How can a nanobody grip a surface where oily side chains lie among charged ones? This site on a Chloroflexota glucose-1-phosphate thymidylyltransferase mixes hydrophobic helical residues with acidic groups, and covering a charge without a partner costs energy. All structures and binding effects here are computed, not measured, and may be mistaken.

Target: MFAPNDFFDLSNFEHRVIFEDPRVRNVWDVLKLIDDYLNAILEPQILGQVDPRAYLIGEQIYIAPGARVEAGAYITGPTYIGAGSVVRHGAYIRGKALVGQNCVVGHDTEVKNAIFLNDAKAGHFAYVGDSILGNKVNLGAGTKLANFKLRGTEIRLRIDGKIIPTGLRKFGAILGDDVSLGCNTVCNPGALVGPRSGAHALSLISGYHSAESLIKNQRT

Starting nanobody: QVQLQESGGGLVQAGGSLRLSCAASGRTSSIFYLGWFRQAPGKEREFVATILVVLGRTYYTDSVKGRFTISRDNAKNTVYLQMNSLKPDDTAVYYCAARTLFTKDYSNPELFDYWGQGTQVTVSS

Folding the sequences together gives this model.
């Protein structure tokens, strides 16, 4: 079992209740709850600074005080953008997005069905689908969290010789607090990266990596 | 595993005020809605007021709007019901209740998982 607190310090996360739901047995179970959670809490409100040339599509969008949405950003609901967070030019938020405080959804970053905990940054050309970014996670430019296996089958985890079914056909990555991934990193579906881990540029990440791991490429 | 303990009930004349308190303990980080229901003798338990904890949004039954105010303190483990301009029809046992599963339905008592023991409020004419 992989509990949310094995990956995240939730004490300062405004939406920590989603992780406390009885349906959450393993941390990735939260990915099935994001839509229901957002639909339960959202009332449309634009309390931050939204450029008139940004595209906010539909009514299920909350932009907190101190948040900023730049010209050319495209946001569909349900989406919650927390205080102090920035959605930059060209960002594409495809809904089911729960963004914490002081985060960056950067230029040409695409997000769907994902949680950013506080201070998480996906600053440049990232793909963040069906994923959770822990507090202070940094995605180097071009990082992709692949969420779908080529054969379209259930994502299953191999950990300590055991096969753990996730019940998910789409599952990007769970990145613990303070994980820092180098530019053009690719995570294969279902990647679990423990807190304070890192990966060099051009890394390919698969499976489970415990806290404080340095993930290195193998040579061909 | 949330425990709720009410206080502040009592006897008051019509037009008076009371402030109810509800202290929550245990796994309080899991609370989605927290609030108050009441039950008069011979009647079903009815919604009074709740707060959506994550956003601080408040909801009231129509008969108490403008007279009752639900709030939380800075510790966020205690909820209050300030009851002003009390009427004899407000006489009931008041229950604190918590809901841990998220839903849009803030008012259905059947969806609330945890309940206090209740505190009697009696409003004399």
């Amino acid at each position: 079992m992989f509990a949310p607190n094995d990956f995240f310090d939730l004490s300062n996360f405004e939406h920590r209740v989603i992780f406390e739901d009885p349906r959450v047995r393993n941390v990735w179970d939260v990915l099935k709850l994001i839509d229901d959670y957002l639909n339960a809490i959202l009332e449309p409100q634009i309390l931050g600074q939204v450029d008139p040339r940004a595209y906010l599509i539909g009514e299920q969008i909350y932009i907190a005080p101190g948040a900023r949405v730049e010209a050319g950003a495209y946001i569909t609901g349900p989406t919650y953008i927390g205080a102090g967070s920035v959605v930059r030019h060209g960002a594409y938020i495809r809904g089911k997005a729960l963004v914490g405080q002081n985060c960056v959804v950067g230029h040409d970053t695409e997000v769907k069905n994902a949680i950013f905990l506080n201070d998480a940054k996906a600053g440049h050309f990232a793909y963040v689908g069906d994923s959770i970014l822990g507090n202070k996670v940094n995605l180097g430019a071009g990082t992709k969290l692949a969420n779908f296996k080529l054969r379209g089958t259930e994502i299953r985890l191999r950990i300590d010789g055991k096969i753990i079914p996730t019940g998910l056909r789409k599952f990007g990555a769970i990145l613990g607090d303070d994980v820092s991934l180098g530019c053009n990193t690719v995570c294969n579906p279902g990647a679990l990266v423990g807190p304070r881990s890192g990966a060099h540029a051009l890394s390919l990440i698969s499976g489970y990596h415990s806290a404080e791991s340095l993930i290195k490429n193998q040579r061909t | 595993q949330v425990q709720l303990q009410e206080s502040g009930g009592g006897l008051v004349q019509a037009g008076g005020s009371l402030r109810l308190s509800c202290a929550a303990s245990g796994r309080t980080s899991s609370i989605f809605y927290l609030g108050w229901f009441r039950q008069a003798p011979g009647k079903e338990r009815e919604f009074v007021a709740t707060i959506l904890v994550v956003l601080g949004r408040t909801y009231y039954t129509d008969s108490v709007k403008g007279r009752f105010t639900i709030s939380r303190d800075n510790a966020k483990n205690t909820v209050y019901l300030q009851m002003n301009s009390l009427k004899p029809d407000d006489t009931a046992v008041y229950y604190c209740a918590a809901r841990t599963l998220f839903t849009k339905d803030y008012s259905n008592p059947e969806l609330f998982d945890y309940w206090g023991q209740g505190t009697q409020v009696t409003v004399s004419s």

Numbering runs sequentially along each chain, without an antibody scheme. Each mutation is made in the binder and compared with the working design, the best so far.

## Trial 1: R27N

Does R27N, in CDR1, help or hurt binding?

Result: It is predicted to help. Arg27 forms a salt bridge with target Glu20, whereas Asn27 has no steady partner, and binder Phe32 loses contact with target Tyr37 and Ala40. These losses do not explain the gain, though the bridge appears dispensable. R27N enters the working design.

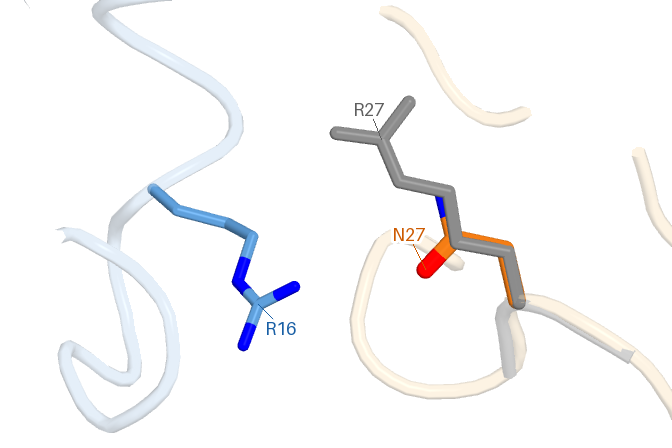
R27N near target Arg16, with the old side chain gray, the new one orange and target residues blue, as in all close-ups. Dashes in these pictures mark polar contacts in a single prediction; the description keeps to bonds found in a majority of the models.

## Trial 2: F32L

What would you anticipate from F32L in CDR1?

Result: A steep predicted decline. Phe32 rests against target Val17 and Ile41; leucine keeps only Ile41, and binder Leu101 leaves target Pro22. The broad ring probably spans this hydrophobic patch better.

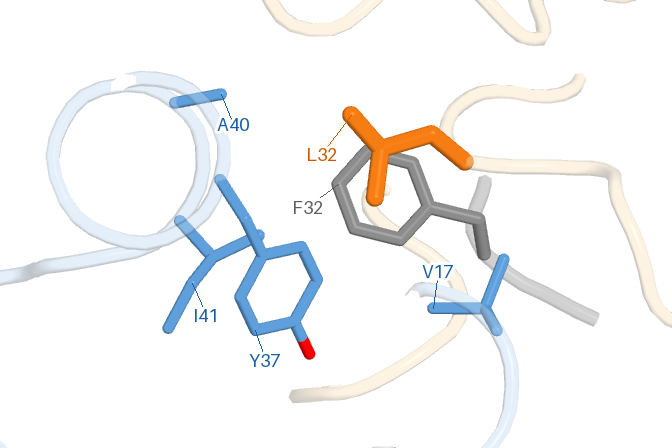
F32L with target Val17, Tyr37, Ala40 and Ile41.

## Trial 3: L55H

Does the CDR2 variant L55H lose affinity?

Result: Yes, a large loss is predicted. Leu55 touches target Ile41, Tyr62 and Tyr80. Histidine misses Tyr62, and binder Arg57 loses its hydrogen bond to the target backbone. A flat, polar ring may fit poorly here.

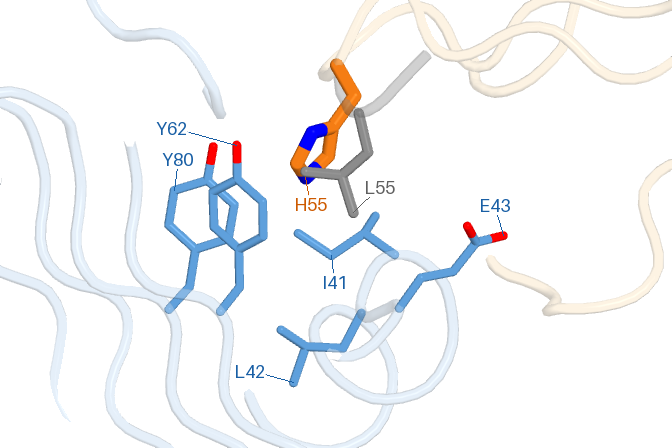
L55H with target Ile41, Tyr62 and Tyr80.

## Trial 4: V54A

True or false: V54A, in CDR2, would outperform the working design.

Result: False, the two roughly tie in the prediction. Val54 lies against target Glu14 and Ile41, while alanine only grazes Glu14, Val17 and Tyr37. New CDR1 contacts, including Ser29 with target Glu20, may compensate. Val54 stays.

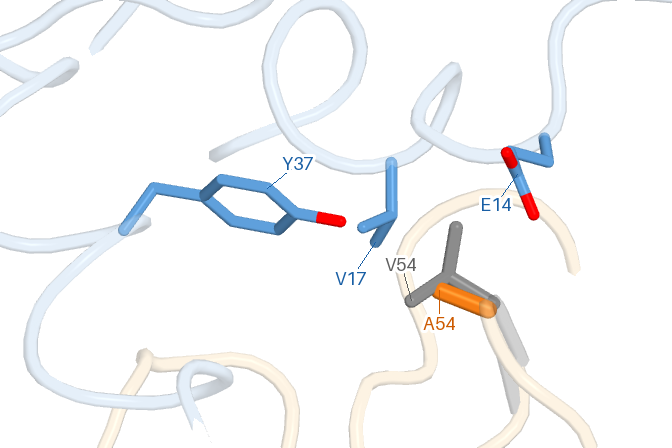
V54A with target Glu14, Val17 and Tyr37.

## Trial 5: R57K

Is R57K, in CDR2, harmful or helpful?

Result: Harmful, according to the model. Both side chains form a salt bridge with target Glu43, but only arginine also hydrogen-bonds to the backbone of target Ile41. Its forked guanidinium group can serve two partners, so charge alone seems insufficient.

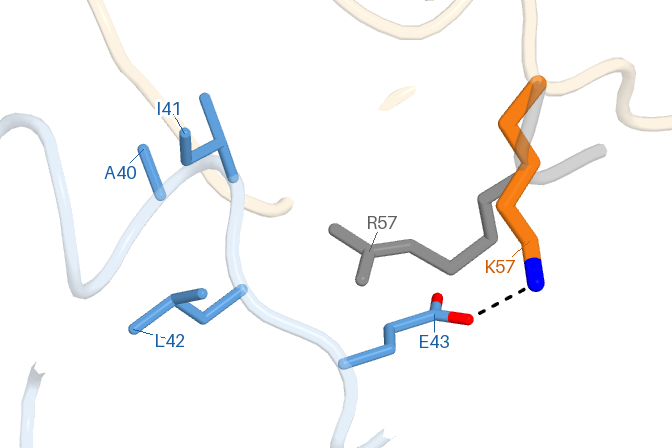
R57K with target Ile41 and Glu43.

## Trial 6: L52I

Does L52I, in CDR2, improve complementarity?

Result: No, predicted binding worsens sharply. Leu52 sits against target Ile41, which isoleucine scarcely reaches, and new contacts from binder Val54 to target Arg16 and Val17 bring no rescue. The isomers differ in where they branch, suggesting that shape matters.

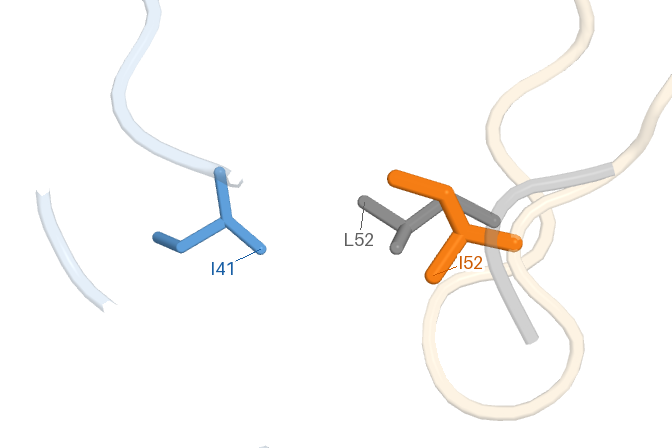
L52I with target Ile41.

## Trial 7: F102L

Say whether F102L, in CDR3, hurts or helps.

Result: It hurts predicted binding badly. Phe102 nestles among target Ile18, Asp21, Asp36 and Tyr37. Leucine loses Asp36 and probably fills the space less well, although CDR1 gains contacts.

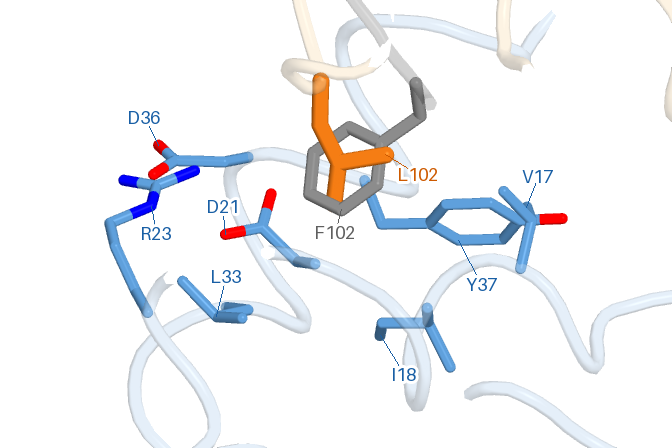
F102L with target Ile18, Asp21, Asp36 and Tyr37.

## Trial 8: F102K

What outcome would you expect from F102K?

Result: A large predicted decline. Target Asp21 and Asp36 might seem to invite a positive charge, but the variant has no reliable modelled placement. Its contacts are therefore unknown; plausibly, lysine cannot replace the ring against target Ile18 and Tyr37.

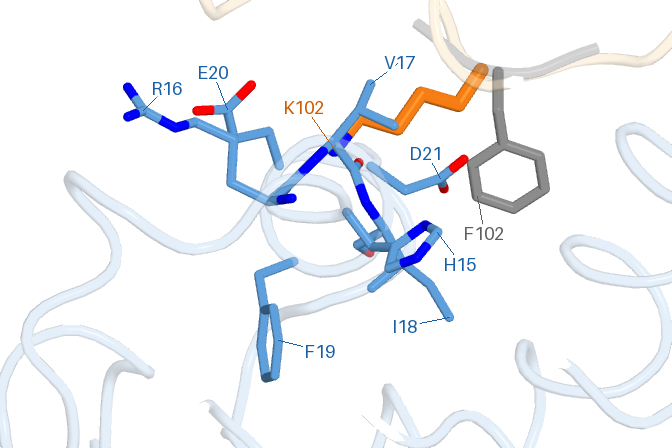
F102K overlaid on the earlier pose, near target Ile18 and Asp21.

## Trial 9: T100D

Does T100D, in CDR3, cost affinity?

Result: Yes, predicted affinity falls steeply. Thr100 brushes target Val17, whereas aspartate brushes Asp21 and Pro22, and binder Phe32 shifts off Val17. Repulsion from target Asp21 is a possible cause, though these light contacts cannot establish it.

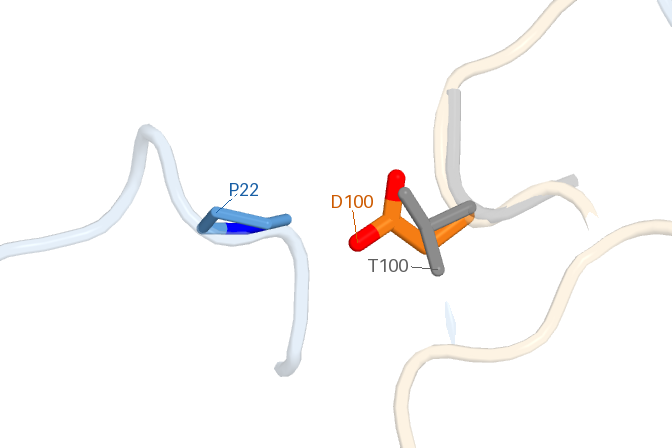
T100D with target Pro22.

## Trial 10: R57H

True or false: R57H would beat the working design.

Result: False, it is predicted to fall far behind. Histidine hydrogen-bonds to target Glu43, as binder Tyr59 now does, but arginine's salt bridge and its bond to the Ile41 backbone both disappear. Lysine keeps one of these and suffers less, suggesting that both count.

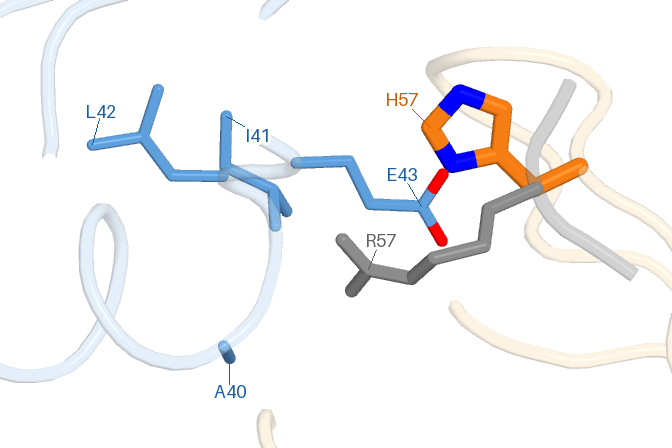
R57H with target Ile41 and Glu43.

## Trial 11: T103S

Would T103S, in CDR3, be helpful or harmful?

Result: Helpful, by prediction. Threonine and serine both merely graze target Ala40, so the contacts leave the gain unexplained. Dropping a methyl group while keeping the hydroxyl might let the loop settle more easily. T103S joins R27N in the working design.

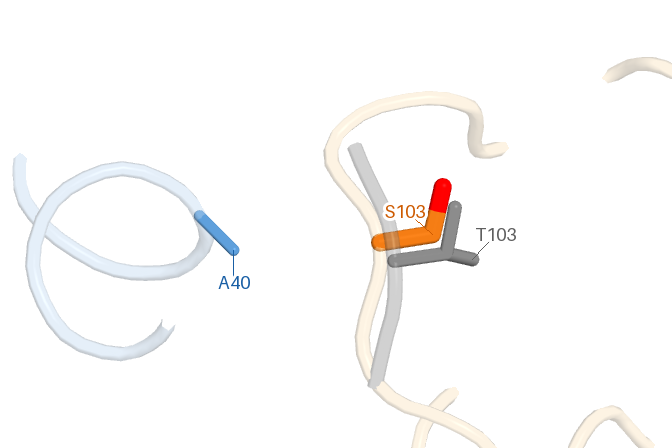
T103S with target Ala40.

## Trial 12: F32L

With Ser103 in place, does F32L improve the fit?

Result: No, modelled binding is again much worse. Phenylalanine's packing against target Val17 and Ile41 gives way to glancing contacts. Binder Leu55 also loses target Ile41 and Tyr62, and binder Ser29 loses a hydrogen bond to target Arg16. The ring may help seat the surrounding loops.

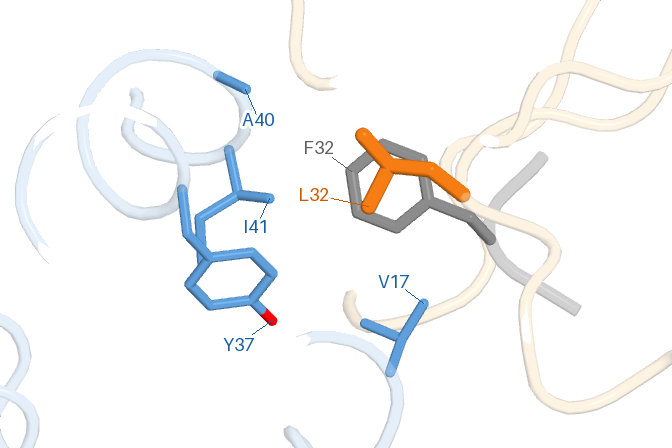
F32L with target Val17, Tyr37, Ala40 and Ile41.

## Trial 13: F32Y

Does F32Y help or hurt binding?

Result: It is predicted to hurt greatly. Tyrosine retains the ring that meets target Val17 and Ile41, yet no dependable pose emerges. The added hydroxyl may lack room or a partner. Taken with leucine, this suggests a need for an aromatic, wholly nonpolar side chain.

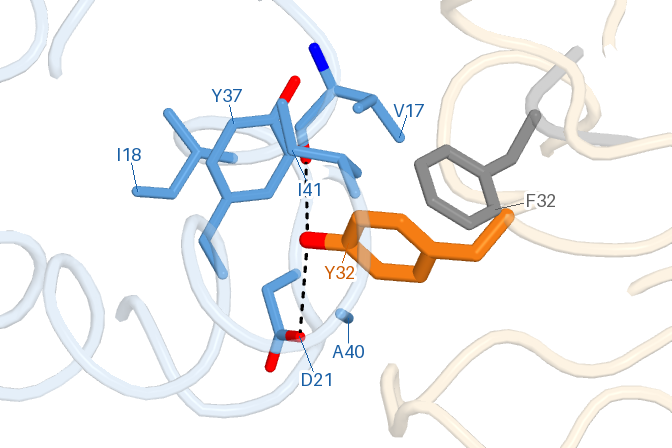
F32Y with target Val17, Tyr37, Ala40 and Ile41.

## Trial 14: F102Y

What would you anticipate from F102Y?

Result: A large drop in predicted binding. Tyrosine keeps phenylalanine's partners, reaches target Ala40 and hydrogen-bonds to target Asp21, while binder Leu101 loses target Pro22. The added contacts do not account for the drop; stripping water from the hydroxyl or shifting the loop may outweigh them.

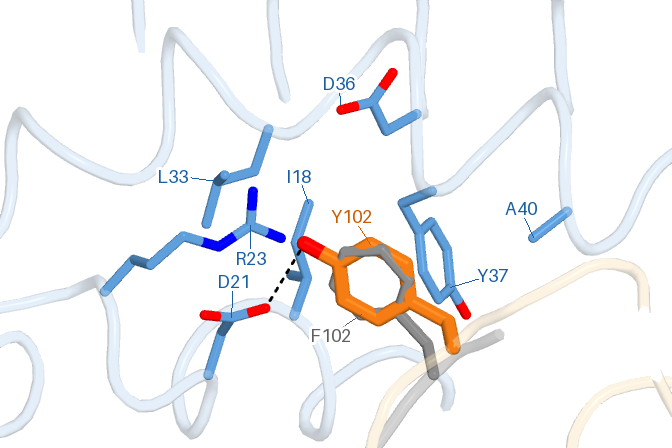
F102Y with target Ile18, Asp21, Asp36, Tyr37 and Ala40.

## Trial 15: L52F

Does the L52F variant lose affinity?

Result: Yes, the predicted loss is large, and the model cannot place the variant with confidence. A ring may be too bulky where Leu52 meets target Ile41. As with isoleucine, being hydrophobic does not seem enough.

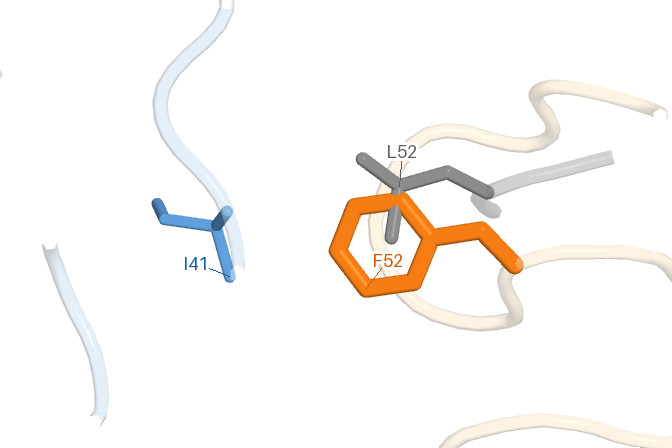
L52F with target Ile41.

## Trial 16: L55F

True or false: L55F would outperform the working design.

Result: False, it is predicted to do far worse. Phenylalanine keeps target Ile41 and Tyr80 but trades Tyr62 for His15. Binder Ser29 loses its bond to target Arg16, and binder Val54 leaves target Glu14. Both rings tried here miss Tyr62, pointing to shape rather than polarity alone.

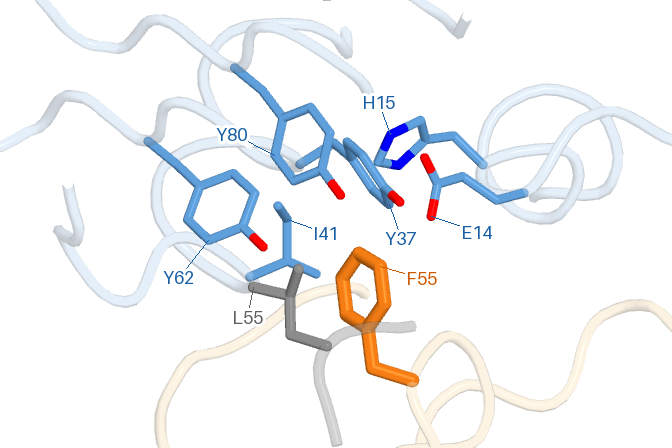
L55F with target His15, Ile41, Tyr62 and Tyr80.

## What this target wants

The best design carries R27N and T103S. Its predicted binding is far better than the starting nanobody's, and its interface is modelled with confidence.

Final nanobody: QVQLQESGGGLVQAGGSLRLSCAASGNTSSIFYLGWFRQAPGKEREFVATILVVLGRTYYTDSVKGRFTISRDNAKNTVYLQMNSLKPDDTAVYYCAARTLFSKDYSNPELFDYWGQGTQVTVSS

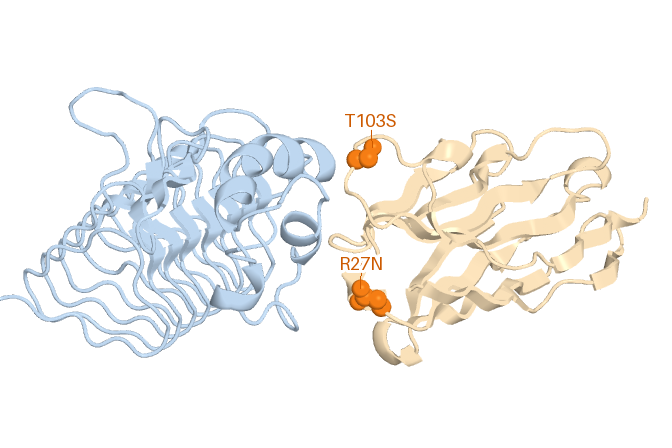
The final complex, with the target pale blue, the binder pale orange and the mutated side chains as orange spheres.

The predictions favor a closely fitted hydrophobic core. Binder Phe32, Leu52, Val54 and Leu55 surround target Ile41, with Phe32 extending to Val17 and Leu55 to Tyr62 and Tyr80. In CDR3, Phe102 sits among target Ile18, Asp21, Asp36 and Tyr37. Among the residues tried, phenylalanine is preferred at 32 and 102 and leucine at 52 and 55, while 54 tolerates alanine.

Beside that core, the predictions favor arginine at 57, which engages both target Glu43 and the Ile41 backbone, along with asparagine at 27 and serine at 103. Binder Ser29 and Ser30 hydrogen-bond to target Arg16 and Glu20, and binder Leu101 and Lys104 touch target Pro22 and Asn39, though these positions are untested.

The models argue against shrinking either phenylalanine or giving it a hydroxyl, against lysine at 102 or aspartate at 100, and against rings in place of the two CDR2 leucines. An extra hydrogen bond or salt bridge does not by itself promise better predicted binding.